Antibody substitutions against an Erythrobacteraceae protein

The target was a short chain dehydrogenase-like proteobacteria domain-containing protein from Erythrobacteraceae: MAEVYSIDDLPAVPLDAAAAFQESHLQPIRDLLSGDAAALVVVLPPAPKDHDDWRRAIARDLGRAFAPKRVNVIARGSDRATGKLVEYLGGAPGITGQYLPTHD

The starting antibody Fv, with heavy (HC) and light (LC) chains each numbered sequentially, was: VH: QVQLVQSGAEVKKPGASVKVSCKASGYGFILHPISWVRQAPGQGIEWMGWIYPLYGPTNYAQKVQGRVTMTTDRSTSTAYMDLRSLRSDDTAVYYCARGSGAFVPSKPRYNGMAVWGQGTTVTVSS VL: DVVMTQSPLSLPVTLGQPASISCRSSQSLVSSNGNTYLNWFQQRPGQSPRRLIYKASNRDSGVPDRFSGSGSGTDFTLKISRVEAEDVGFYYCMQNLQAPLTFGGGTKVEIK

Predicted complex (target, then binder):
């Protein structure tokens, strides 16, 4: 099973969202990855495509920093679609550092 | 705004069952475990167990093991606690509560009960 | 199971004065990552519990700064720096380091 770090809300403006992520959420994610976790899925709230760049960058940086642990980032969609993507990423050896939108 | 809204009060006879619902809104329902606790009149708070909606595993307190079933319905974002073979000492207010942040399936440290439902009074009397 | 012991059971206080509630656990609440998994809850008359403090000393959003938590290991304290009328009710500590999650027996705070 993948561990999951879910973020309820982030600011709407991409620069503010990235700053809030770093300030409020990065350290809890580091704490999870310093423990027994072999894989983590970070679930971000839905956002327009102008957030994609910072989201991809943080996914890549987390995957690199915590290898060989797998760290992937997704955008939350419906519960069904989000659940399928979390289960897929948890069972997908070799997949790390990805940012994936959830399709409904 | 994260909210948990519970079903209404119940009056039951000993030996019956009760099923309390907890409807969640304002967040990704499957992404957080739901705990159930109860508080008998004039007493402290007793944890009954938790369920993780994404994977379905439950963890029940030993005192209620065998009599309790916790389930979820993803389509309605609702958690349920079903307590069977009721006794008078099951009379209590039942609460659902949600943790926050991260979840690790085997570790309760991610379930600090940050958000609570309004409570459901269950009265068991003969 | 981790046993949580609170004292006092009843705490009459004077408005504007400080109040202090103790909680002791039967084993350390510190995990391997160094965090302490002790929470404090307030339950006003007729209401659901409300979390005040998590990880021993962190105030939840919207909790007045007159509430503070301290302690590590097995001994914990909730302090109210200046008690207000709205602070009446029950206070509970809870550990979430391991299942089963366990609460202290509660402390009733009332204005004398």
């Amino acid at each position: 099973m993948a561990e999951v770090y879910s973020i309820d809300d982030l600011p709407a403006v991409p620069l503010d969202a990235a700053a809030a992520f770093q300030e409020s959420h990065l350290q809890p994610i580091r704490d999870l990855l310093s423990g027994d976790a072999a894989a983590l899925v970070v679930v971000l709230p839905p956002a327009p495509k102008d957030h994609d760049d910072w989201r991809r960058a943080i996914a890549r940086d987390l995957g690199r920093a915590f290898a060989p642990k797998r760290v992937n980032v997704i955008a939350r969609g419906s519960d069904r679609a989000t659940g399928k993507l979390v289960e897929y990423l948890g069972g997908a050896p070799g997949i790390t550092g990805q940012y994936l939108p959830t399709h409904d | 705004q994260v909210q948990l809204v519970q079903s209404g009060a119940e009056v039951k006879k000993p030996g019956a069952s009760v099923k309390v619902s907890c409807k969640a809104s304002g967040y990704g329902f499957i992404l957080h475990p739901i705990s159930w606790v109860r508080q008998a009149p004039g007493q402290g708070i007793e944890w009954m167990g938790w369920i993780y909606p994404l994977y379905g595993p439950t963890n029940y307190a030993q005192k209620v093991q065998g009599r309790v079933t916790m389930t979820t319905d993803r389509s309605t974002s609702t958690a349920y606690m079903d307590l069977r073979s009721l006794r008078s000492d099951d009379t209590a207010v039942y609460y659902c509560a949600r943790g926050s942040g991260a979840f690790v399936p085997s570790k309760p440290r991610y379930n600090g009960m940050a958000v609570w439902g309004q409570g459901t009074t269950v009265t068991v009397s003969s | 199971d981790v046993v949580m012991t609170q004292s006092p059971l009843s705490l009459p206080v004077t408005l504007g004065q400080p109040a202090s509630i103790s909680c002791r656990s039967s084993q350390s609440l510190v995990s391997s990552n160094g965090n302490t998994y002790l929470n404090w809850f307030q339950q006003r008359p007729g209401q659901s519990p409300r979390r005040l403090i998590y990880k021993a000393s962190n105030r939840d959003s919207g909790v007045p700064d007159r509430f503070s938590g301290s302690g590590s290991g097995t001994d914990f304290t909730l302090k109210i720096s200046r008690v207000e009328a709205e602070d009446v009710g029950f206070y509970y500590c809870m550990q979430n380091l391991q299942a089963p999650l366990t609460f202290g027996g509660g402390t009733k705070v009332e204005i004398k």

Nothing was measured in a laboratory, so every structure and outcome here is a computed prediction.

The first design made the substitution HC P57T in CDR-H2, where the proline had no lasting contact with the target. It was predicted to be advantageous and became the running best. The threonine made no lasting contact either, so the contacts did not explain the gain.

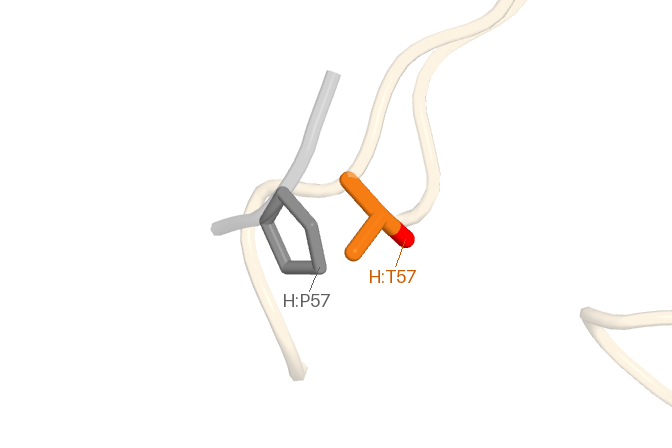
HC P57T, with the old side chain gray and the new one orange; target residues, blue in close-ups, are too distant to appear here. These views use one predicted model apiece and draw its polar contacts as dashes; the description keeps to bonds found in a majority of the models.

Next came HC Y55L, replacing a tyrosine that lay against target Met1 and hydrogen-bonded to the backbone of target Ala2. This was predicted to be severely damaging. Leucine kept neither contact, probably because it is shorter and its side chain cannot form a hydrogen bond.

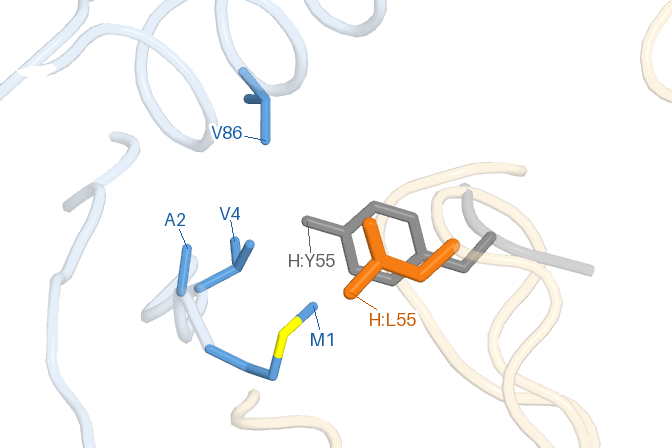
HC Y55L with target Met1, Ala2, Val4 and Val86.

HC I30V+L31F+L54N+F103H changed all three heavy-chain binding loops. HC Ile30 had rested on target Asp79, and HC Leu31 on target Ser6, Val43, Arg76 and Thr82. HC Leu54 and Phe103 had only brushed the target. The combination was predicted to be highly damaging. No reliable binding pose emerged, so the loss could not be traced to any contact or substitution.

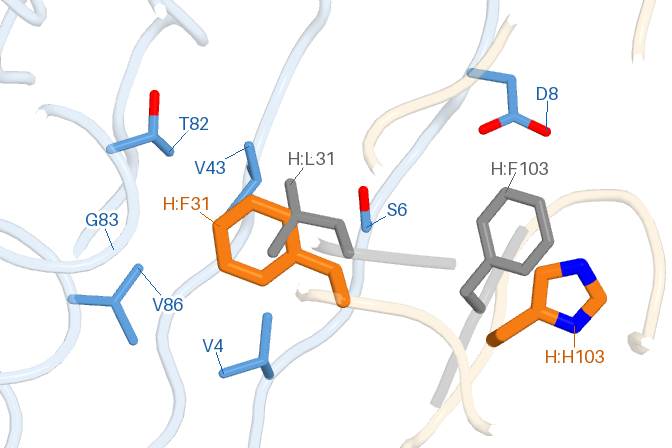
HC L31F+F103H with target Val4, Ser6, Asp8, Val43, Thr82, Gly83 and Val86.

HC G101F+F103I+S106R+Y110F stayed within CDR-H3. HC Gly101 had grazed target Ser6, HC Phe103 target Val4, and HC Tyr110 target Tyr5 and Pro28, while HC Ser106 had no regular partner. The predicted effect was damaging. The new phenylalanines at 101 and 110 met target Tyr5 and Leu32, respectively, but HC Leu31 left target Arg76 and HC His32 lost its hydrogen bond to target Asp8. The added bulk may have disturbed the fit elsewhere.

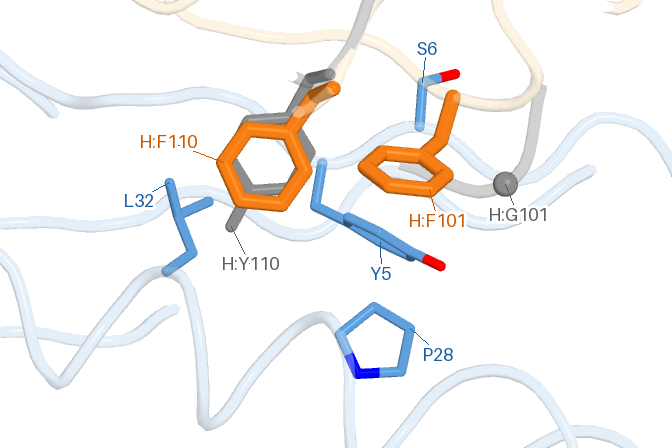
HC G101F+Y110F with target Tyr5, Ser6, Pro28 and Leu32, the old binder overlaid on the new pose.

HC G101K changed only the glycine that grazed target Ser6. That alone was predicted to be very damaging. Lysine merely skimmed target Tyr5 and Ser6, suggesting that the loop had given up glycine's flexibility and taken on a long, charged side chain for little return.

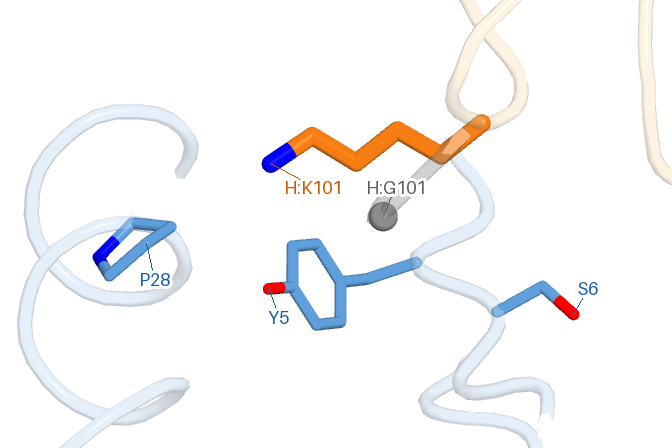
HC G101K with target Tyr5 and Ser6, the old binder overlaid on the new pose.

In HC H32V+V104S+N111Y+A114V, the outgoing histidine had hydrogen-bonded to target Asp8 and the outgoing valine had leaned on target Glu3 and Leu32. The other two residues had no stable contacts. Predicted to be advantageous, this design became the running best. HC Ser104 hydrogen-bonded to target Glu3, HC Val32 brushed target Ser6, and LC Lys55 gained a salt bridge to target Asp31, although HC Tyr55 lost its bond to target Ala2. A hydroxyl plausibly suited the acidic Glu3 better than valine had, but no substitution could be credited alone.

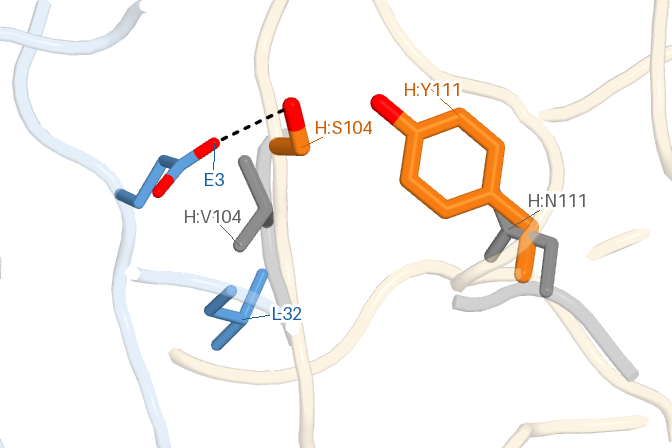
HC V104S+N111Y with target Glu3 and Leu32, the old binder overlaid on the new pose.

On that background came HC I30Q+G101A+S104M+P105W. HC Ile30 had touched target Asp79, HC Gly101 had shared a backbone hydrogen bond with target Ser6, HC Ser104 had bonded to target Glu3, and HC Pro105 had skimmed target Met1 and Glu3. The set was predicted to be strongly damaging. The glutamine bonded to the backbone of target Asp79, and the methionine and tryptophan both found packing partners. However, the backbone bonds to target Val4 and Ser6 disappeared, as did the LC Lys55 salt bridge, and these losses probably outweighed the gains.

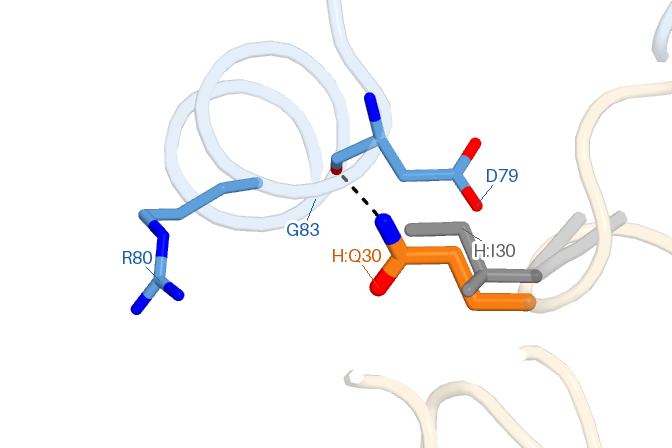
HC I30Q with target Asp79, Arg80 and Gly83.

HC S100H replaced a serine in faint contact with target Ser6. It was predicted to be tolerated, with no real change, and the running best stood. Histidine found no steady partner. Elsewhere, gains such as the restored bond from HC Tyr55 to target Ala2 may have offset the loss of the LC Lys55 salt bridge.

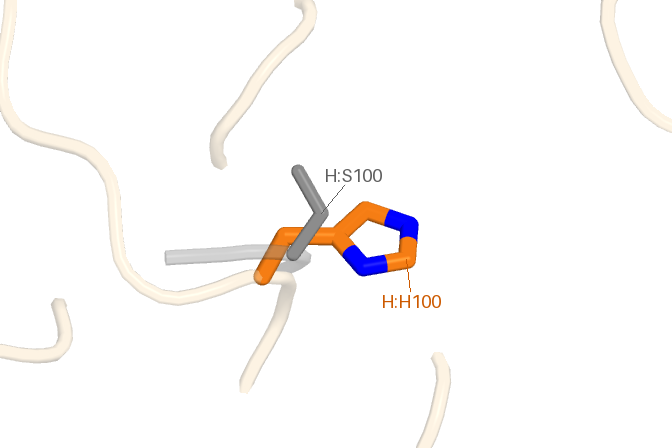
HC S100H, with no target residue near enough to draw.

HC Y55V removed the tyrosine ring that rested on target Met1. The prediction was that this would be severely damaging. Valine still reached Met1, so touching that residue was apparently not enough. The LC Lys55 salt bridge was lost, and the short, branched side chain may have seated the binder less well.

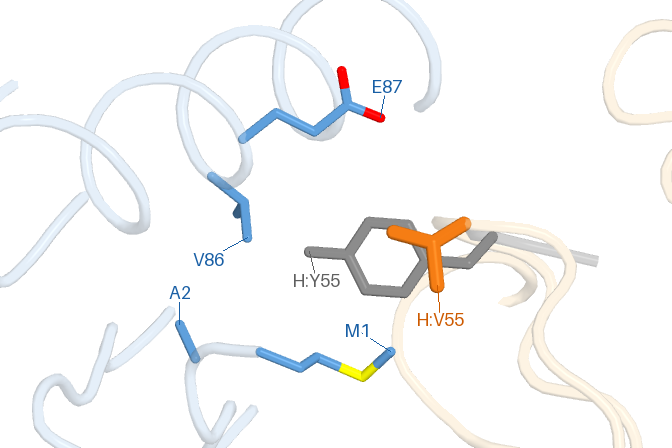
HC Y55V with target Met1, Ala2, Val86 and Glu87.

The next design carried HC Y27M+L31D+Y55R+S100H. HC Leu31 had sat against target Ser6, Val43 and Thr82, and HC Tyr55 against target Met1, while HC Tyr27 and Ser100 had grazed target Asp8 and Ser6, respectively. Together the substitutions were predicted to be advantageous, and all four entered the running best.

HC Asp31 formed a salt bridge with target Arg76 and a hydrogen bond with target Ser6. HC Arg55 lay along target Met1 and bonded to the Ala2 backbone, as tyrosine once had, while HC Met27 and His100 made little or no contact. The pose shifted, rearranging the CDR-H3 hydrogen bonds and letting the backbones of HC Phe29 and Ile30 bond to target Asp79. The new charge pair and arginine's reach were plausible contributors, though neither was tested alone.

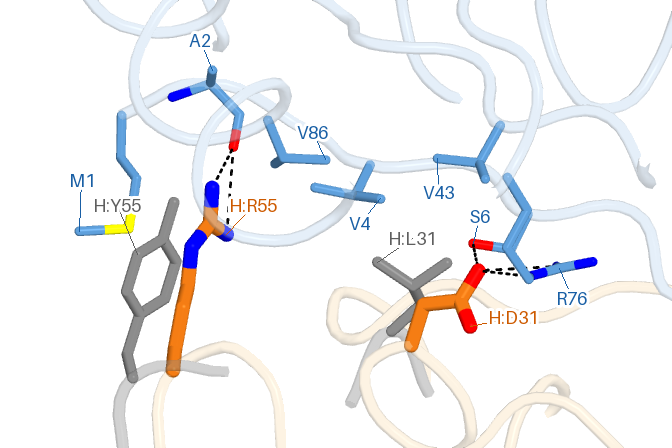
HC L31D+Y55R with target Met1, Ala2, Val4, Ser6, Val43, Arg76 and Val86.

HC D31H+R55E+F103E+Y110W replaced that aspartate and arginine, along with HC Phe103, which now lay on target Ser6 and Asp8, and HC Tyr110, which lay on target Tyr5. This design was predicted to be highly damaging. It gave no dependable pose from which to read contacts. Removing the partners of target Arg76 and Ala2 could have contributed, as could adding negative charge near target Asp8.

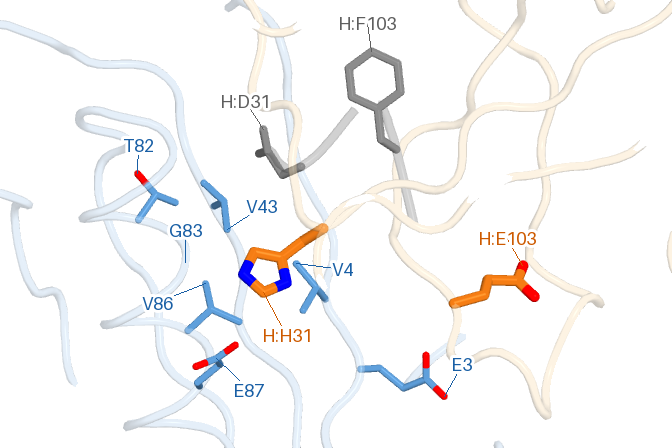
HC D31H+F103E with target Glu3, Val4, Val43, Thr82, Gly83, Val86 and Glu87.

HC R98Y exchanged the arginine that formed a salt bridge with target Asp8. A strongly damaging effect was predicted. Tyrosine hardly reached the aspartate, and HC Phe103 and Tyr110 lost their packing. New CDR-H1 contacts did not compensate, which suggested that the charge pair helped hold CDR-H3 in place.

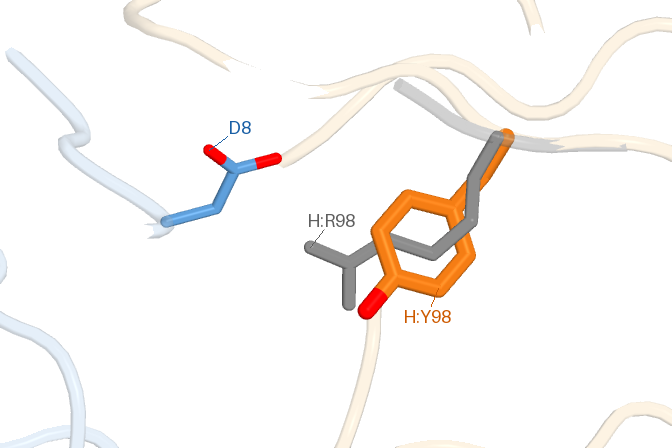
HC R98Y with target Asp8, the old binder overlaid on the new pose.

HC R109H exchanged another arginine, one in glancing contact with target Asp31. The substitution was predicted to be tolerated, leaving the running best unchanged. Histidine made no lasting contact, and there had probably been little to lose at this peripheral position.

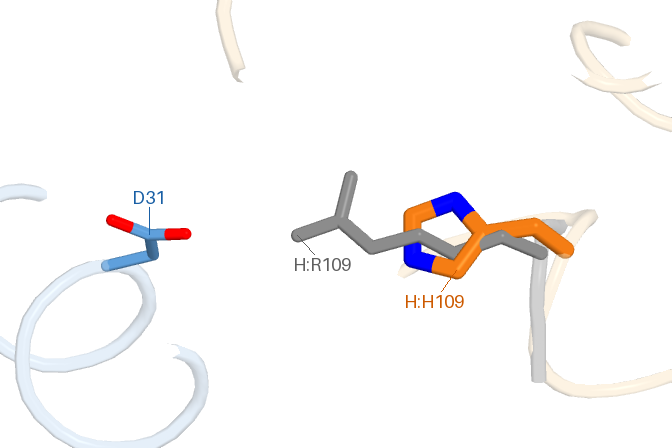
HC R109H with target Asp31.

HC G101P altered the glycine whose backbone now hydrogen-bonded to both the backbone and the side chain of target Asp8. Proline was predicted to be very damaging. Only the bond between backbones survived, and HC Phe103 lost its packing against target Ser6 and Asp8. Proline lacks an amide hydrogen and restricts the backbone, either of which could explain the loss.

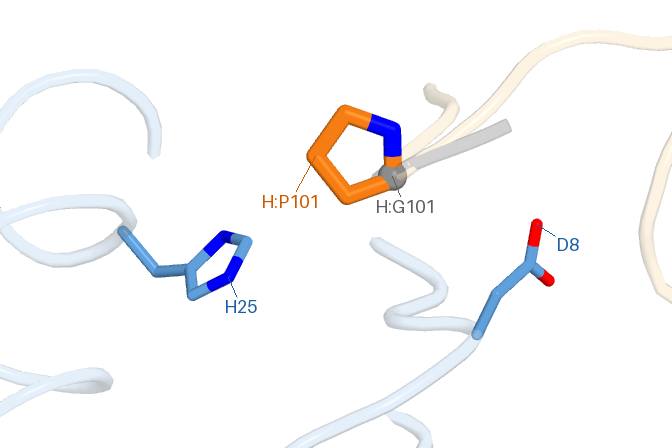
HC G101P with target Asp8 and His25.

HC G101N replaced the same glycine, with the same bonds to target Asp8. It was predicted to be tolerated, making little difference, and was not carried forward. Asparagine preserved those bonds, probably because it keeps the amide hydrogen and can adopt some of glycine's unusual backbone angles.

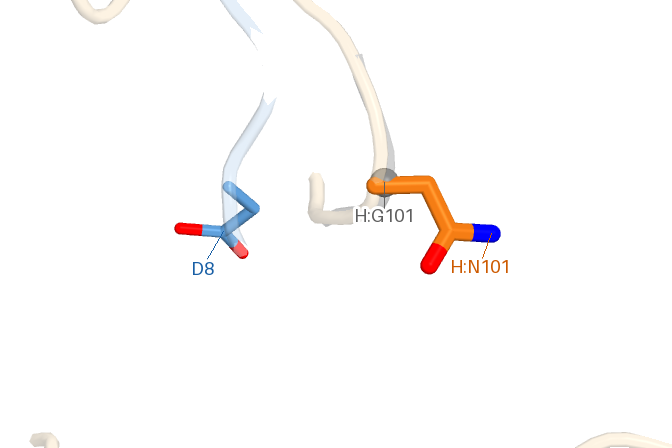
HC G101N with target Asp8.

HC Y52L changed a CDR-H2 tyrosine that only brushed target Val4. The result was predicted to be severely damaging. Leucine had no stable contact, while HC Ser106 gained a hydrogen bond to target Glu3. The contacts did not account for so large a loss, though the ring may have supported the neighbouring loops.

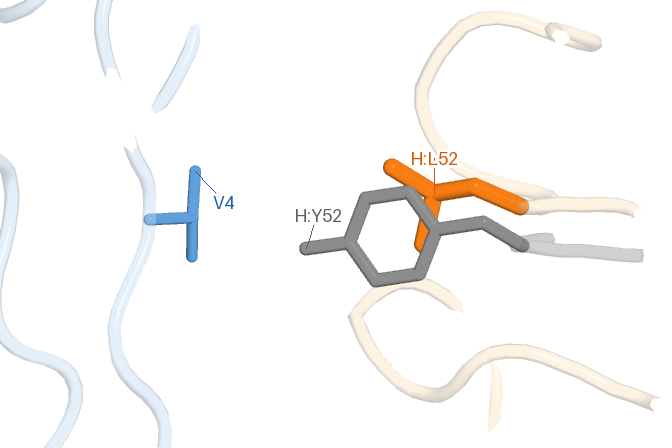
HC Y52L with target Val4.

The overall best design combined HC Y27M+L31D+H32V+Y55R+P57T+S100H+V104S+N111Y+A114V. It was predicted to be far better than the start, with a confidently modelled interface.

Its sequence was: VH: QVQLVQSGAEVKKPGASVKVSCKASGMGFIDVPISWVRQAPGQGIEWMGWIYPLRGTTNYAQKVQGRVTMTTDRSTSTAYMDLRSLRSDDTAVYYCARGHGAFSPSKPRYYGMVVWGQGTTVTVSS VL: DVVMTQSPLSLPVTLGQPASISCRSSQSLVSSNGNTYLNWFQQRPGQSPRRLIYKASNRDSGVPDRFSGSGSGTDFTLKISRVEAEDVGFYYCMQNLQAPLTFGGGTKVEIK

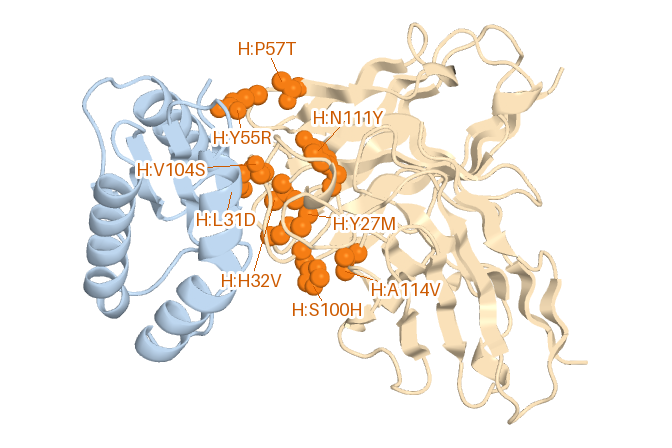
The final complex, with the target pale blue, the binder pale orange and side chains that differ from the start as orange spheres.

So what did this target want? The predictions favored a heavy chain that followed the target's N-terminal strand with hydrogen bonds and matched the nearby charges. Arginine at HC 98, paired with target Asp8, had direct support from a single substitution. Aspartate at HC 31, paired with target Arg76, and serine at HC 104, finally bonded to the target Val4 backbone, were favored only as parts of groups. Backbone bonds ran from HC Gly101 and Phe103 to target Asp8 and Ser6, and from HC Phe29 and Ile30 to target Asp79. Around them, HC Ala102 and Tyr110 covered target Tyr5, HC Pro105 met target Val4, and HC Leu54 met target Val86.

At HC 55, the predictions favored a long hydrogen-bond donor, tyrosine or arginine, able to lie on target Met1 and reach the Ala2 backbone. At HC 101 they favored glycine, with asparagine tolerated in the final pose. They argued against leucine or valine at HC 55, lysine or proline at HC 101, tyrosine in place of HC Arg98, and leucine in place of HC Tyr52, however slight that tyrosine's contact appeared.